A nanobody against an Aspergillus DUF636 domain protein, step by step

Target, a DUF636 domain protein from Aspergillus: MVVGGCFCGNIRVEYNGEPIISALCHCYDCRKLTGTLFTYSFVVHKADLKITGSPKEVAKRADSGNHIKNYFCSDCGTPIYGHKITPSGTPEEITILRAGISTILSF
Starting nanobody, numbered like the target straight along its chain: QVKLQQSGGGLVQPGGSLRLSCAASESFYYLNLLGWYRQAPGNQRELVATINSKDLTYYADSVKGRFTISRDNAKNTVYLQMNNLEPGDTAVYYCNLIDHRRPLDYTNYWGQGTQVTVSS

Here is the predicted structure of the unmutated complex.
């Protein structure tokens, strides 16, 4: 169980279960998206992720050529989650949750 | 680059079983996510099951209790055991390996696809 949200409280996050993978990333996109020298992220299944509130989307083509969408709180700027877009234009089911927004970790 | 070679599949009657195999060209890494997807004609490719390096599994609701994903690290192989097959399981099945060293900008590796046909 992961529970958290943005700095201002307008976005809330709940993931039912254990994250699939926990991973660090030092790439420049992650550094710029979060304003830190690395990110710590939870890889999760979209089906088990609940988002309350309306995060704003930022789209970018990564250096790899992948189409990536990231979501953040438009009121306080907190990065929330992101996912890769398939060639057919739909989100991949695998979703990347920013672990630093969590306030409860029970798994 | 990781290469994924699939085997198994074929034609089976409703209620039957099949086992799909997918051999990777490299040993599994602790940041790899292994999975199976399927695509029926006219549909989007959909997730069927995943397994991580600690044997944490996920199944789509449509296959829970009938399908089992497993892996054999010594053989660099992931399996999908499909039991009590239904006509709705007819699709091309793809094995998948995701390398999460860059968690968001991850690389998908795909097998070549294996047809599974369930017909009465």
């Amino acid at each position: 169980m992961v529970v958290g949200g943005c700095f201002c409280g307008n976005i809330r996050v709940e993931y039912n279960g254990e994250p699939i993978i926990s991973a660090l990333c030092h790439c420049y996109d992650c550094r710029k998206l979060t304003g830190t020298l690395f990110t710590y992220s939870f890889v999760v299944h979209k089906a088990d992720l609940k988002i309350t509130g309306s995060p704003k989307e930022v789209a970018k083509r990564a250096d790899s050529g992948n189409h990536i969408k990231n979501y953040f709180c438009s009121d306080c700027g907190t990065p929330i989650y992101g996912h890769k877009i398939t060639p057919s234009g739909t989100p991949e089911e695998i979703t990347i949750l920013r672990a630093g927004i969590s306030t409860i970790l029970s798994f | 680059q990781v290469k994924l070679q699939q085997s198994g599949g074929g034609l089976v009657q409703p209620g039957g079983s099949l086992r799909l195999s997918c051999a990777a060209s490299e040993s599994f890494y602790y940041l790899n996510l292994l999975g199976w997807y399927r695509q029926a004609p006219g549909n989007q490719r959909e997730l069927v099951a995943t397994i991580n390096s600690k044997d944490l599994t996920y199944y789509a609701d449509s296959v829970k209790g009938r399908f089992t994903i497993s892996r054999d690290n010594a053989k660099n192989t992931v399996y999908l055991q499909m039991n009590n097959l239904e006509p709705g399981d007819t699709a091309v099945y793809y094995c998948n390996l995701i390398d999460h060293r860059r968690p968001l900008d991850y690389t998908n590796y795909w097998g070549q696809g294996t047809q599974v046909t369930v017909s009465s």

Everything said here about structure and binding comes from computer prediction; none of it was measured.

1. The first step took the starting nanobody as the current lead and made the double mutation L104I/D105Y in CDR3. The result was a much poorer predicted binder, so neither mutation was kept. In the lead, Leu104 packed against the target's Ile68, Gly82, His83 and Ile96, while Asp105 hydrogen-bonded to the target's Ser64 and Asn66 and touched its Ala62. In the variant, Ile104 had moved to the target's Asp29 and Cys30, and Tyr105 bonded to Asp29 instead. The bulk of tyrosine probably did not fit where the small, charged aspartate had been, though the pair cannot be separated.

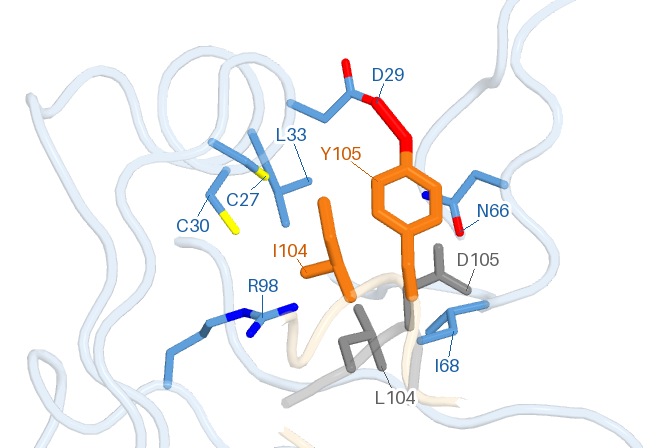
Close-up of L104I/D105Y, with the old side chains in gray, the new ones in orange and target residues, including Asp29, Cys30, Asn66 and Ile68, in blue. Each close-up shows one of several predicted models, with close polar atoms joined by dashes; only those that persist from model to model count as bonds in the text.

2. Next came N52I/L56W, both in CDR2. Predicted binding was sharply reduced, and the lead stayed as it was. Asn52 had made a side-chain hydrogen bond to the backbone of the target's Ile20, and Leu56 had rested against the target's Glu18. Neither new side chain could be placed with confidence. Isoleucine cannot form a side-chain hydrogen bond, which may be part of the loss; the share due to tryptophan is unknown.

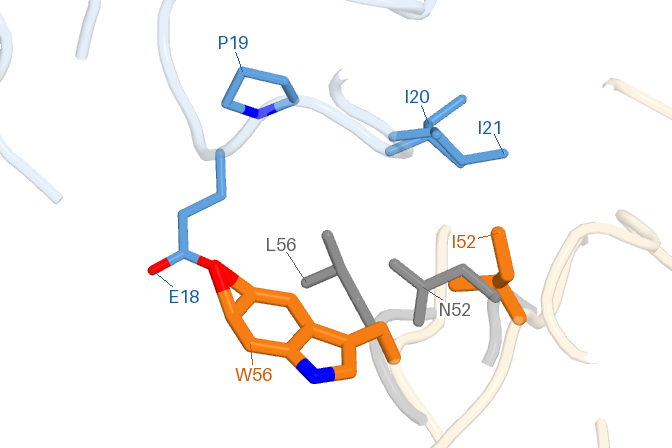
Close-up of N52I/L56W beside the target's Glu18, Pro19, Ile20 and Ile21.

3. The third step was a single mutation in CDR2, T50I. It is expected to reduce affinity greatly, and it was dropped. Thr50 both touched the target's His45 and hydrogen-bonded to it. Ile50 still packed against His45 and added contact with the target's Ile20, but the hydrogen bond was gone. The likely lesson is that extra greasy contact did not make up for a lost polar one, since isoleucine has no hydroxyl.

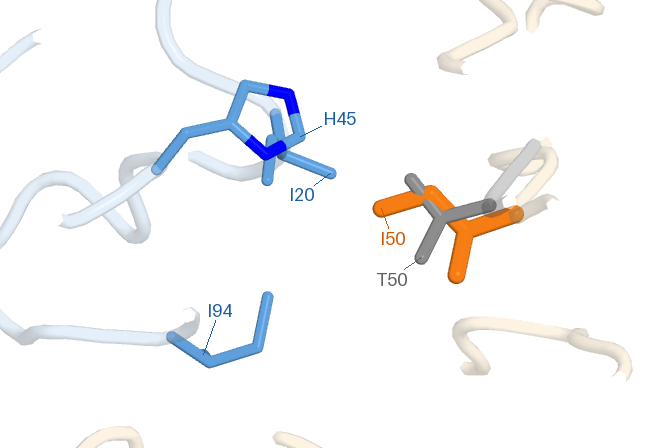
Close-up of T50I with the target's Ile20, His45 and Ile94.

4. D105S changed one residue in CDR3. This, too, was a far poorer predicted binder, and Asp105 was retained. That aspartate held hydrogen bonds to the target's Ser64 and Asn66 and packed on Ala62. Ser105 had no reliably predicted position, so its contacts cannot be read. Serine is polar but shorter and uncharged, and here that was probably not enough to replace aspartate.

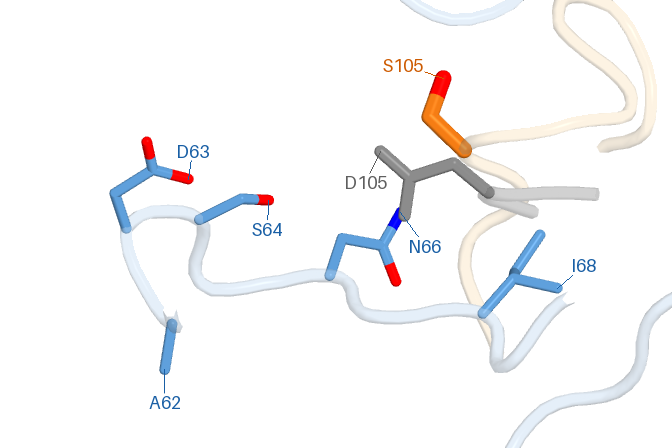
Close-up of D105S with the target's Ala62, Ser64 and Asn66 among the residues drawn.

5. Step five paired L104D with Y106W, again in CDR3. Predicted binding fell a long way, and the lead did not change. Leu104 had covered the target's Ile68, Gly82, His83 and Ile96. Tyr106 had packed on the target's Lys84, Glu92 and Ile94, with a hydrogen bond to Glu92 and backbone bonds to Asn66 and Lys84. The model was unsure of both replacements. A charged aspartate was probably a poor substitute for leucine among partly apolar neighbors, but the tryptophan may have contributed as well.

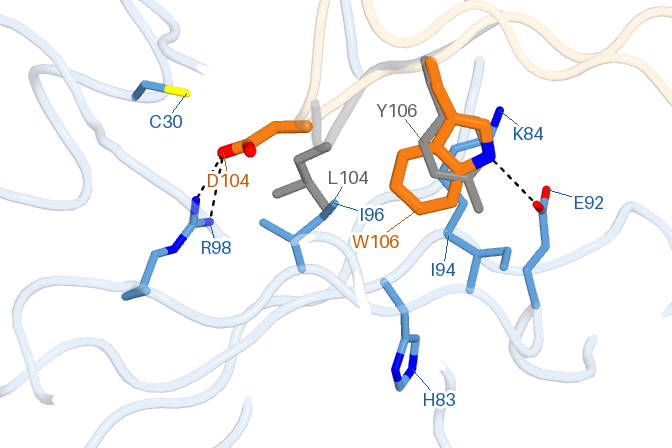
Close-up of L104D/Y106W with the target's His83, Lys84, Glu92, Ile94 and Ile96 among the residues drawn.

6. L56W/Y58E put two mutations into CDR2. The outcome was a much poorer predicted binder, and both were set aside. Leu56 had touched the target's Glu18, and Tyr58 had packed on the target's His45. Neither Trp56 nor Glu58 settled into a trustworthy position. Glutamate offers no aromatic ring to lay against His45, a plausible cost, although this double change cannot assign it.

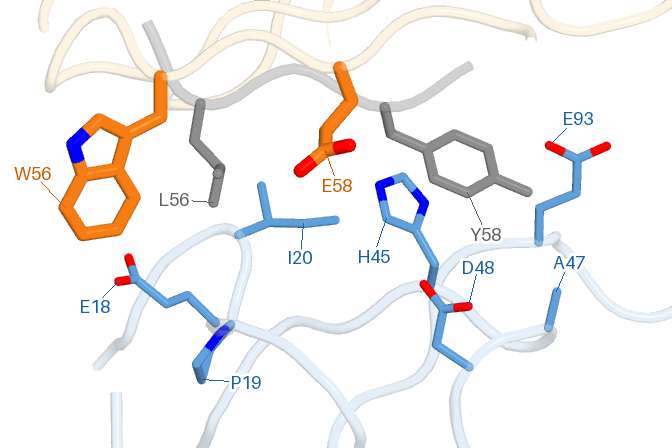
Close-up of L56W/Y58E with the target's Glu18, Ile20, His45 and Glu93 among the residues drawn.

7. The next step stayed in CDR2 with N52M/Y58S. Predicted affinity again dropped heavily, leaving the lead untouched. At stake were the hydrogen bond from Asn52 to the backbone of the target's Ile20 and the packing of Tyr58 on the target's His45. The new side chains had no dependable placement. Serine is small and has no ring, so it probably could not cover His45 as tyrosine did; methionine's part remains unresolved.

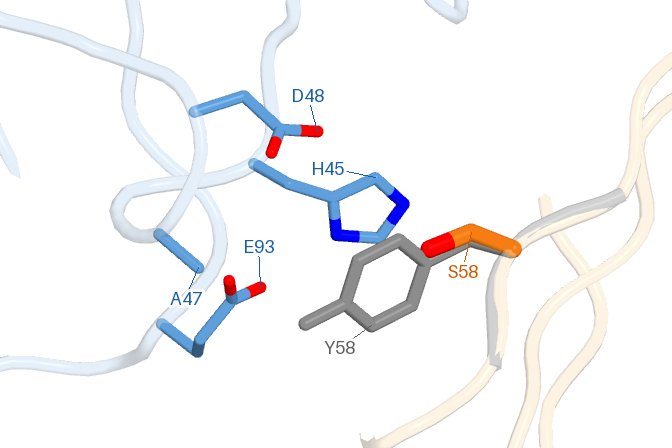
Close-up of Y58S, the variant laid onto the earlier design's pose, with the target's His45, Ala47, Asp48 and Glu93.

8. N52Y tested position 52 of CDR2 alone. It was a far poorer predicted binder and was not carried forward. Where Asn52 had bonded to the backbone of Ile20 on the target, Tyr52 only packed against the target's Ile20 and Ile21. Elsewhere in the binder, Leu56 lost its contact with the target's Glu18, and Arg102 lost the target's Cys25. Tyrosine's much larger side chain probably disturbed a spot that suited asparagine.

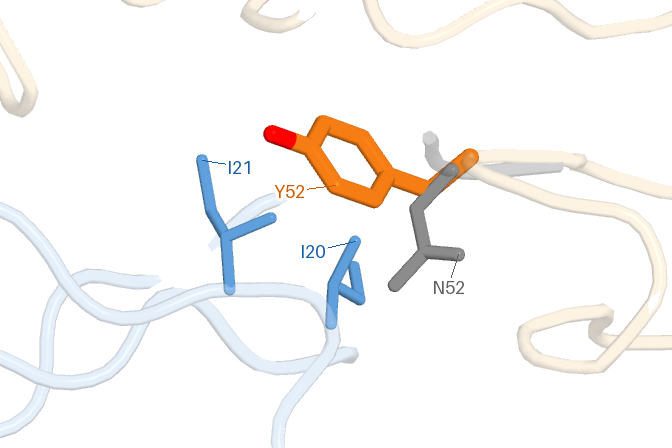
Close-up of N52Y with the target's Ile20 and Ile21.

9. L104V/D105L returned to the tip of CDR3. Predicted binding was reduced, plainly but less drastically than in the steps so far, and the lead held. Val104 shifted from the target's Ile68, Gly82, His83 and Ile96 to its Cys30 and Leu33. Leu105 packed on the target's Asp29, Lys60 and Ile68, but the hydrogen bonds Asp105 had made to Ser64 and Asn66 were lost. Leucine cannot replace those polar contacts, which may explain some of the decline; valine's effect is not isolated.

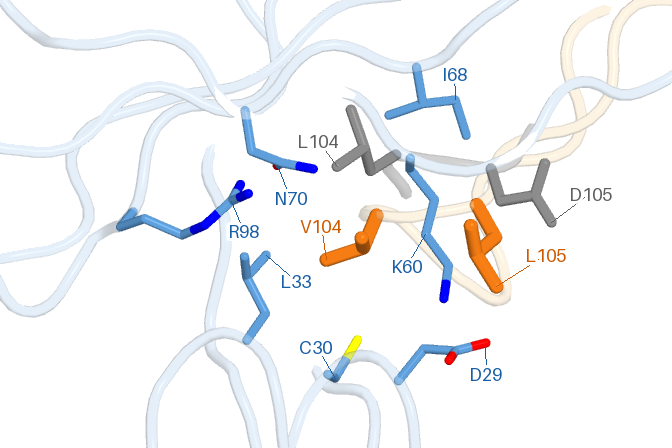
Close-up of L104V/D105L with the target's Asp29, Cys30, Leu33, Lys60 and Ile68 among the residues drawn.

10. N52D was another single mutation in CDR2. It made a much poorer predicted binder, so Asn52 stayed. Asp52 still packed on the target's Ile20 but no longer hydrogen-bonded to its backbone, and Arg102 of the binder lost contact with the target's Cys25. Aspartate is nearly the same size as asparagine, so its negative charge was probably the problem.

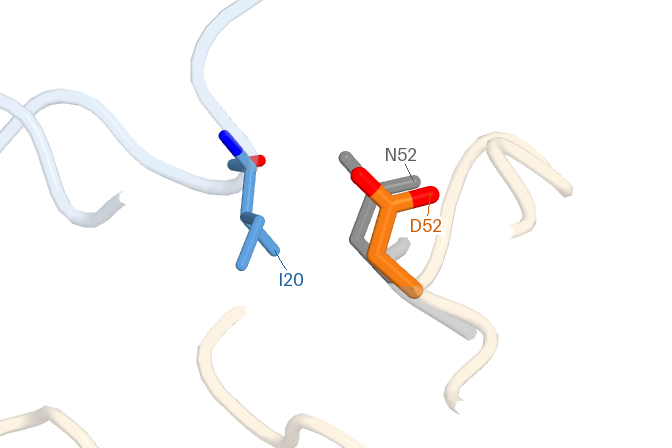
Close-up of N52D with the target's Ile20.

11. L31I/L56M combined a CDR1 mutation with one in CDR2. The variant was a poorer predicted binder, and the lead remained in place. Leu31 had only light contact with the target's Ile21, Ser22 and Ala23, and Ile31 had no lasting one. Met56 kept the packing on the target's Glu18. Away from the mutations, Leu104 gave up the target's Ile68 and Gly82 for Cys30, and Arg102 lost Cys25. These contacts do not show which mutation was to blame.

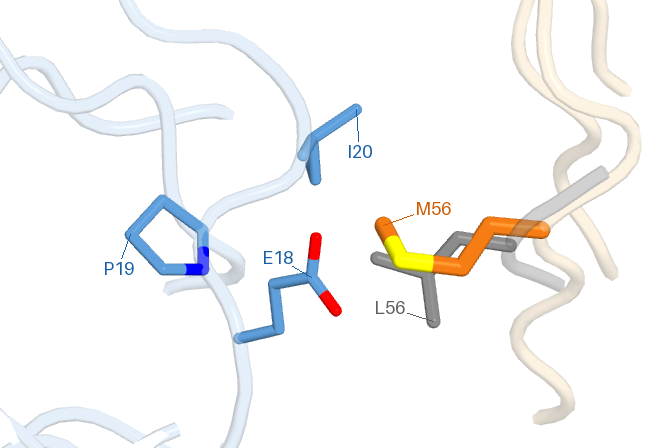
Close-up of L56M with the target's Glu18, Pro19 and Ile20.

12. L31D tested the CDR1 position by itself. Predicted binding was reduced, and the mutation was rejected. Leu31's light contact with the target's Ile21, Ser22 and Ala23 shrank to a brush with Ile21, while the binder's Arg102 lost the target's Cys25. A negative charge was probably unwelcome beside apolar isoleucine and alanine.

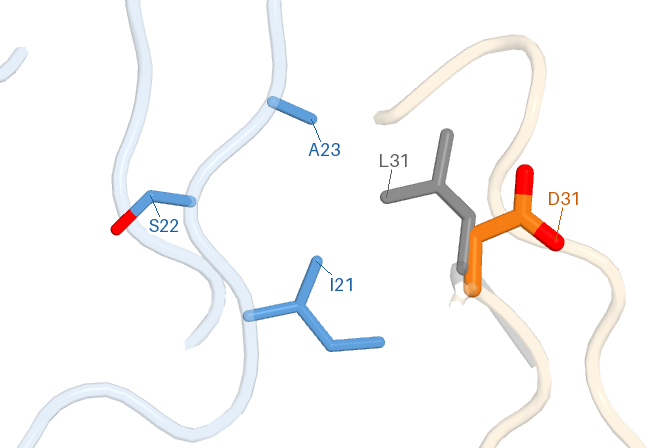
Close-up of L31D with the target's Ile21, Ser22 and Ala23.

13. L31A/L33I altered two CDR1 residues. It is expected to reduce affinity severely, and the lead was unchanged. Ala31 kept only slight contact with the target's Ile21. Ile33 held on to the target's Ile20 but traded Ile94 for Ile21, and the binder's His100 picked up Ile94. Alanine's smaller side chain covers less apolar surface, which may have hurt, but the two effects cannot be split.

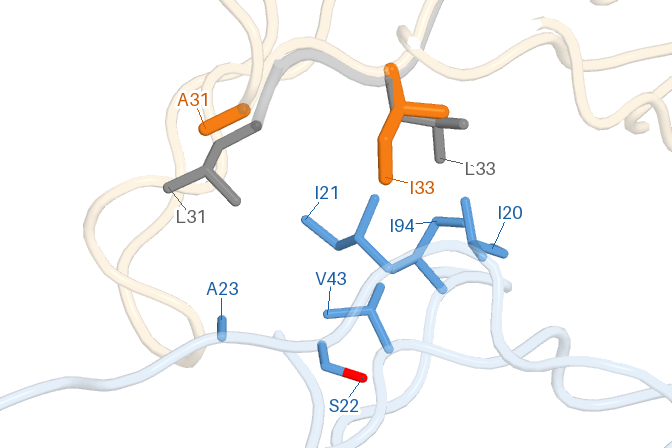
Close-up of L31A/L33I with the target's Ile20, Ile21, Ala23 and Ile94 among the residues drawn.

14. Y106Q was a single mutation in CDR3. It gave a poorer predicted binder and went no further. Gln106 kept the backbone hydrogen bonds to the target's Asn66 and Lys84. It lost tyrosine's packing on Lys84, Glu92 and Ile94, along with the hydrogen bond to Glu92. The missing aromatic ring probably accounts for much of the lost packing.

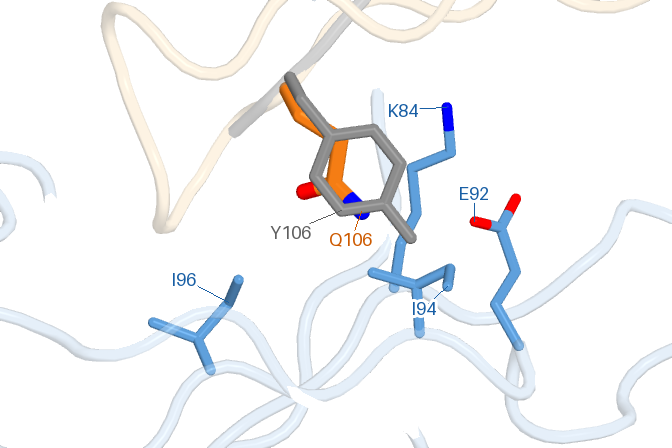
Close-up of Y106Q with the target's Lys84, Glu92, Ile94 and Ile96.

15. I98L/D105L changed two CDR3 residues. Predicted binding was greatly reduced, and both were discarded. Ile98 had made only marginal contact with the target's Ile94, whereas Asp105 had bonded to the target's Ser64 and Asn66. Neither leucine had a reliable position. Loss of the polar, charged aspartate is the likelier cause, but only an inference.

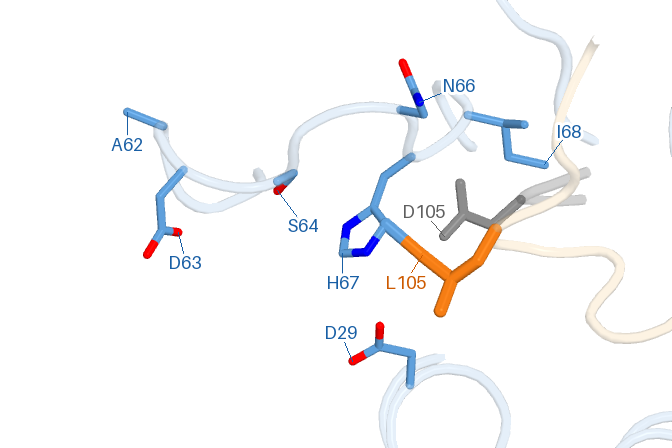
Close-up of D105L with the target's Ala62, Ser64, Asn66 and Ile68 among the residues drawn.

16. N32Q/H100F joined a CDR1 mutation to one in CDR3. This was a better predicted binder, and both mutations entered the current lead. Gln32, like Asn32, only grazed the target's Ile21. Phe100 kept His100's packing on the target's Ile21 and Val43 and extended it to Ile94 and Ile96. Phenylalanine's apolar ring probably suits this greasy patch better than histidine, though the pair was never tested apart.

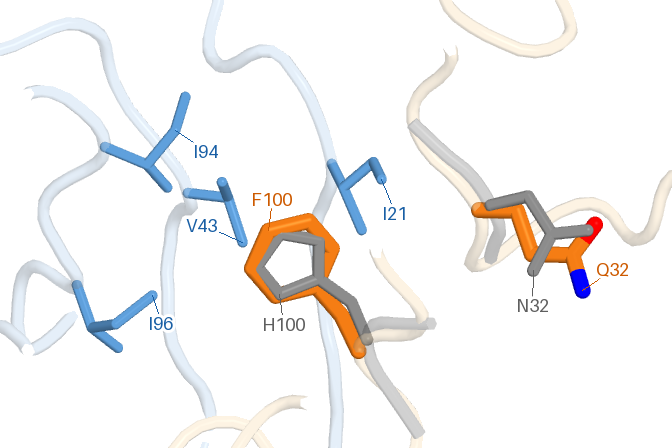
Close-up of N32Q/H100F with the target's Ile21, Val43, Ile94 and Ile96.

17. Y29T/L31I, both in CDR1, were added to that new lead. Predicted binding improved again, and the two were carried forward. Neither Tyr29 nor Thr29 had steady contact with the target, and Ile31 packed on the target's Ala23 just as Leu31 had. The contacts therefore do not explain the gain.

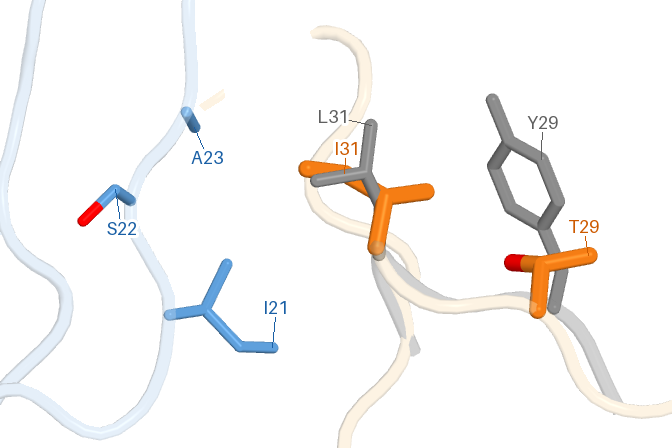
Close-up of Y29T/L31I with the target's Ile21, Ser22 and Ala23.

18. I98G changed one CDR3 residue in the updated lead. The variant was a better predicted binder and became the lead in turn. Ile98's faint contact with the target's Ile94 disappeared, while Arg102 of the binder gained packing on the target's Cys25. Glycine has no side chain to place here, but why that should help is not clear from the contacts.

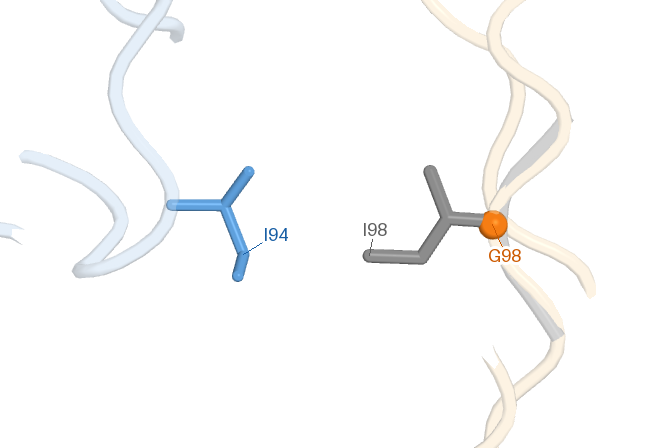
Close-up of I98G with the target's Ile94.

That last variant was the best design overall, a far better predicted binder than the starting nanobody. It carried Y29T, L31I, N32Q, I98G and H100F.

Best nanobody: QVKLQQSGGGLVQPGGSLRLSCAASESFTYIQLLGWYRQAPGNQRELVATINSKDLTYYADSVKGRFTISRDNAKNTVYLQMNNLEPGDTAVYYCNLGDFRRPLDYTNYWGQGTQVTVSS

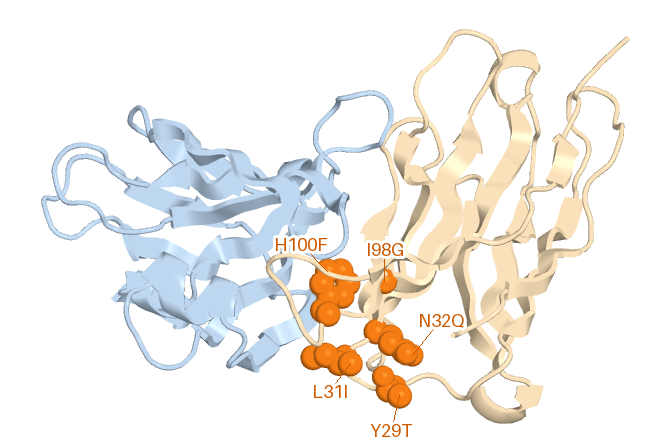
The whole final complex, with the target in pale blue, the binder in pale orange and the side chains that differ from the start as orange spheres.

What did this target want from a binder? The predictions favored an apolar center with well-placed polar contacts around it. At the center, an aromatic, apolar residue at binder position 100 looked right for the target's Ile21, Val43, Ile94 and Ile96, although H100F was tested only with N32Q. Beside it, position 31 favored a medium-sized apolar residue. Aspartate did poorly there, alanine failed alongside L33I, and isoleucine's result depended on its partner and background.

The polar positions were less forgiving. Asn52 was best left alone: tyrosine and aspartate each failed singly, and isoleucine and methionine failed in pairs. Thr50 was worth keeping for its hydrogen bond to the target's His45. Asp105 was favored for its bonds to the target's Ser64 and Asn66; serine failed alone, and tyrosine and leucine failed in combinations.

Tyr106 was favored for its ring and its bond to the target's Glu92, since glutamine was poorer alone. Tyr58 and Leu104 probably deserve the same care, but their replacements were only ever tested in pairs. At position 98, glycine was preferred to isoleucine for reasons the contacts leave open.

The predictions therefore advised against trading a hydrogen bond for greasy bulk, placing a negative charge at position 31 or 52, or removing the aromatic ring at 106.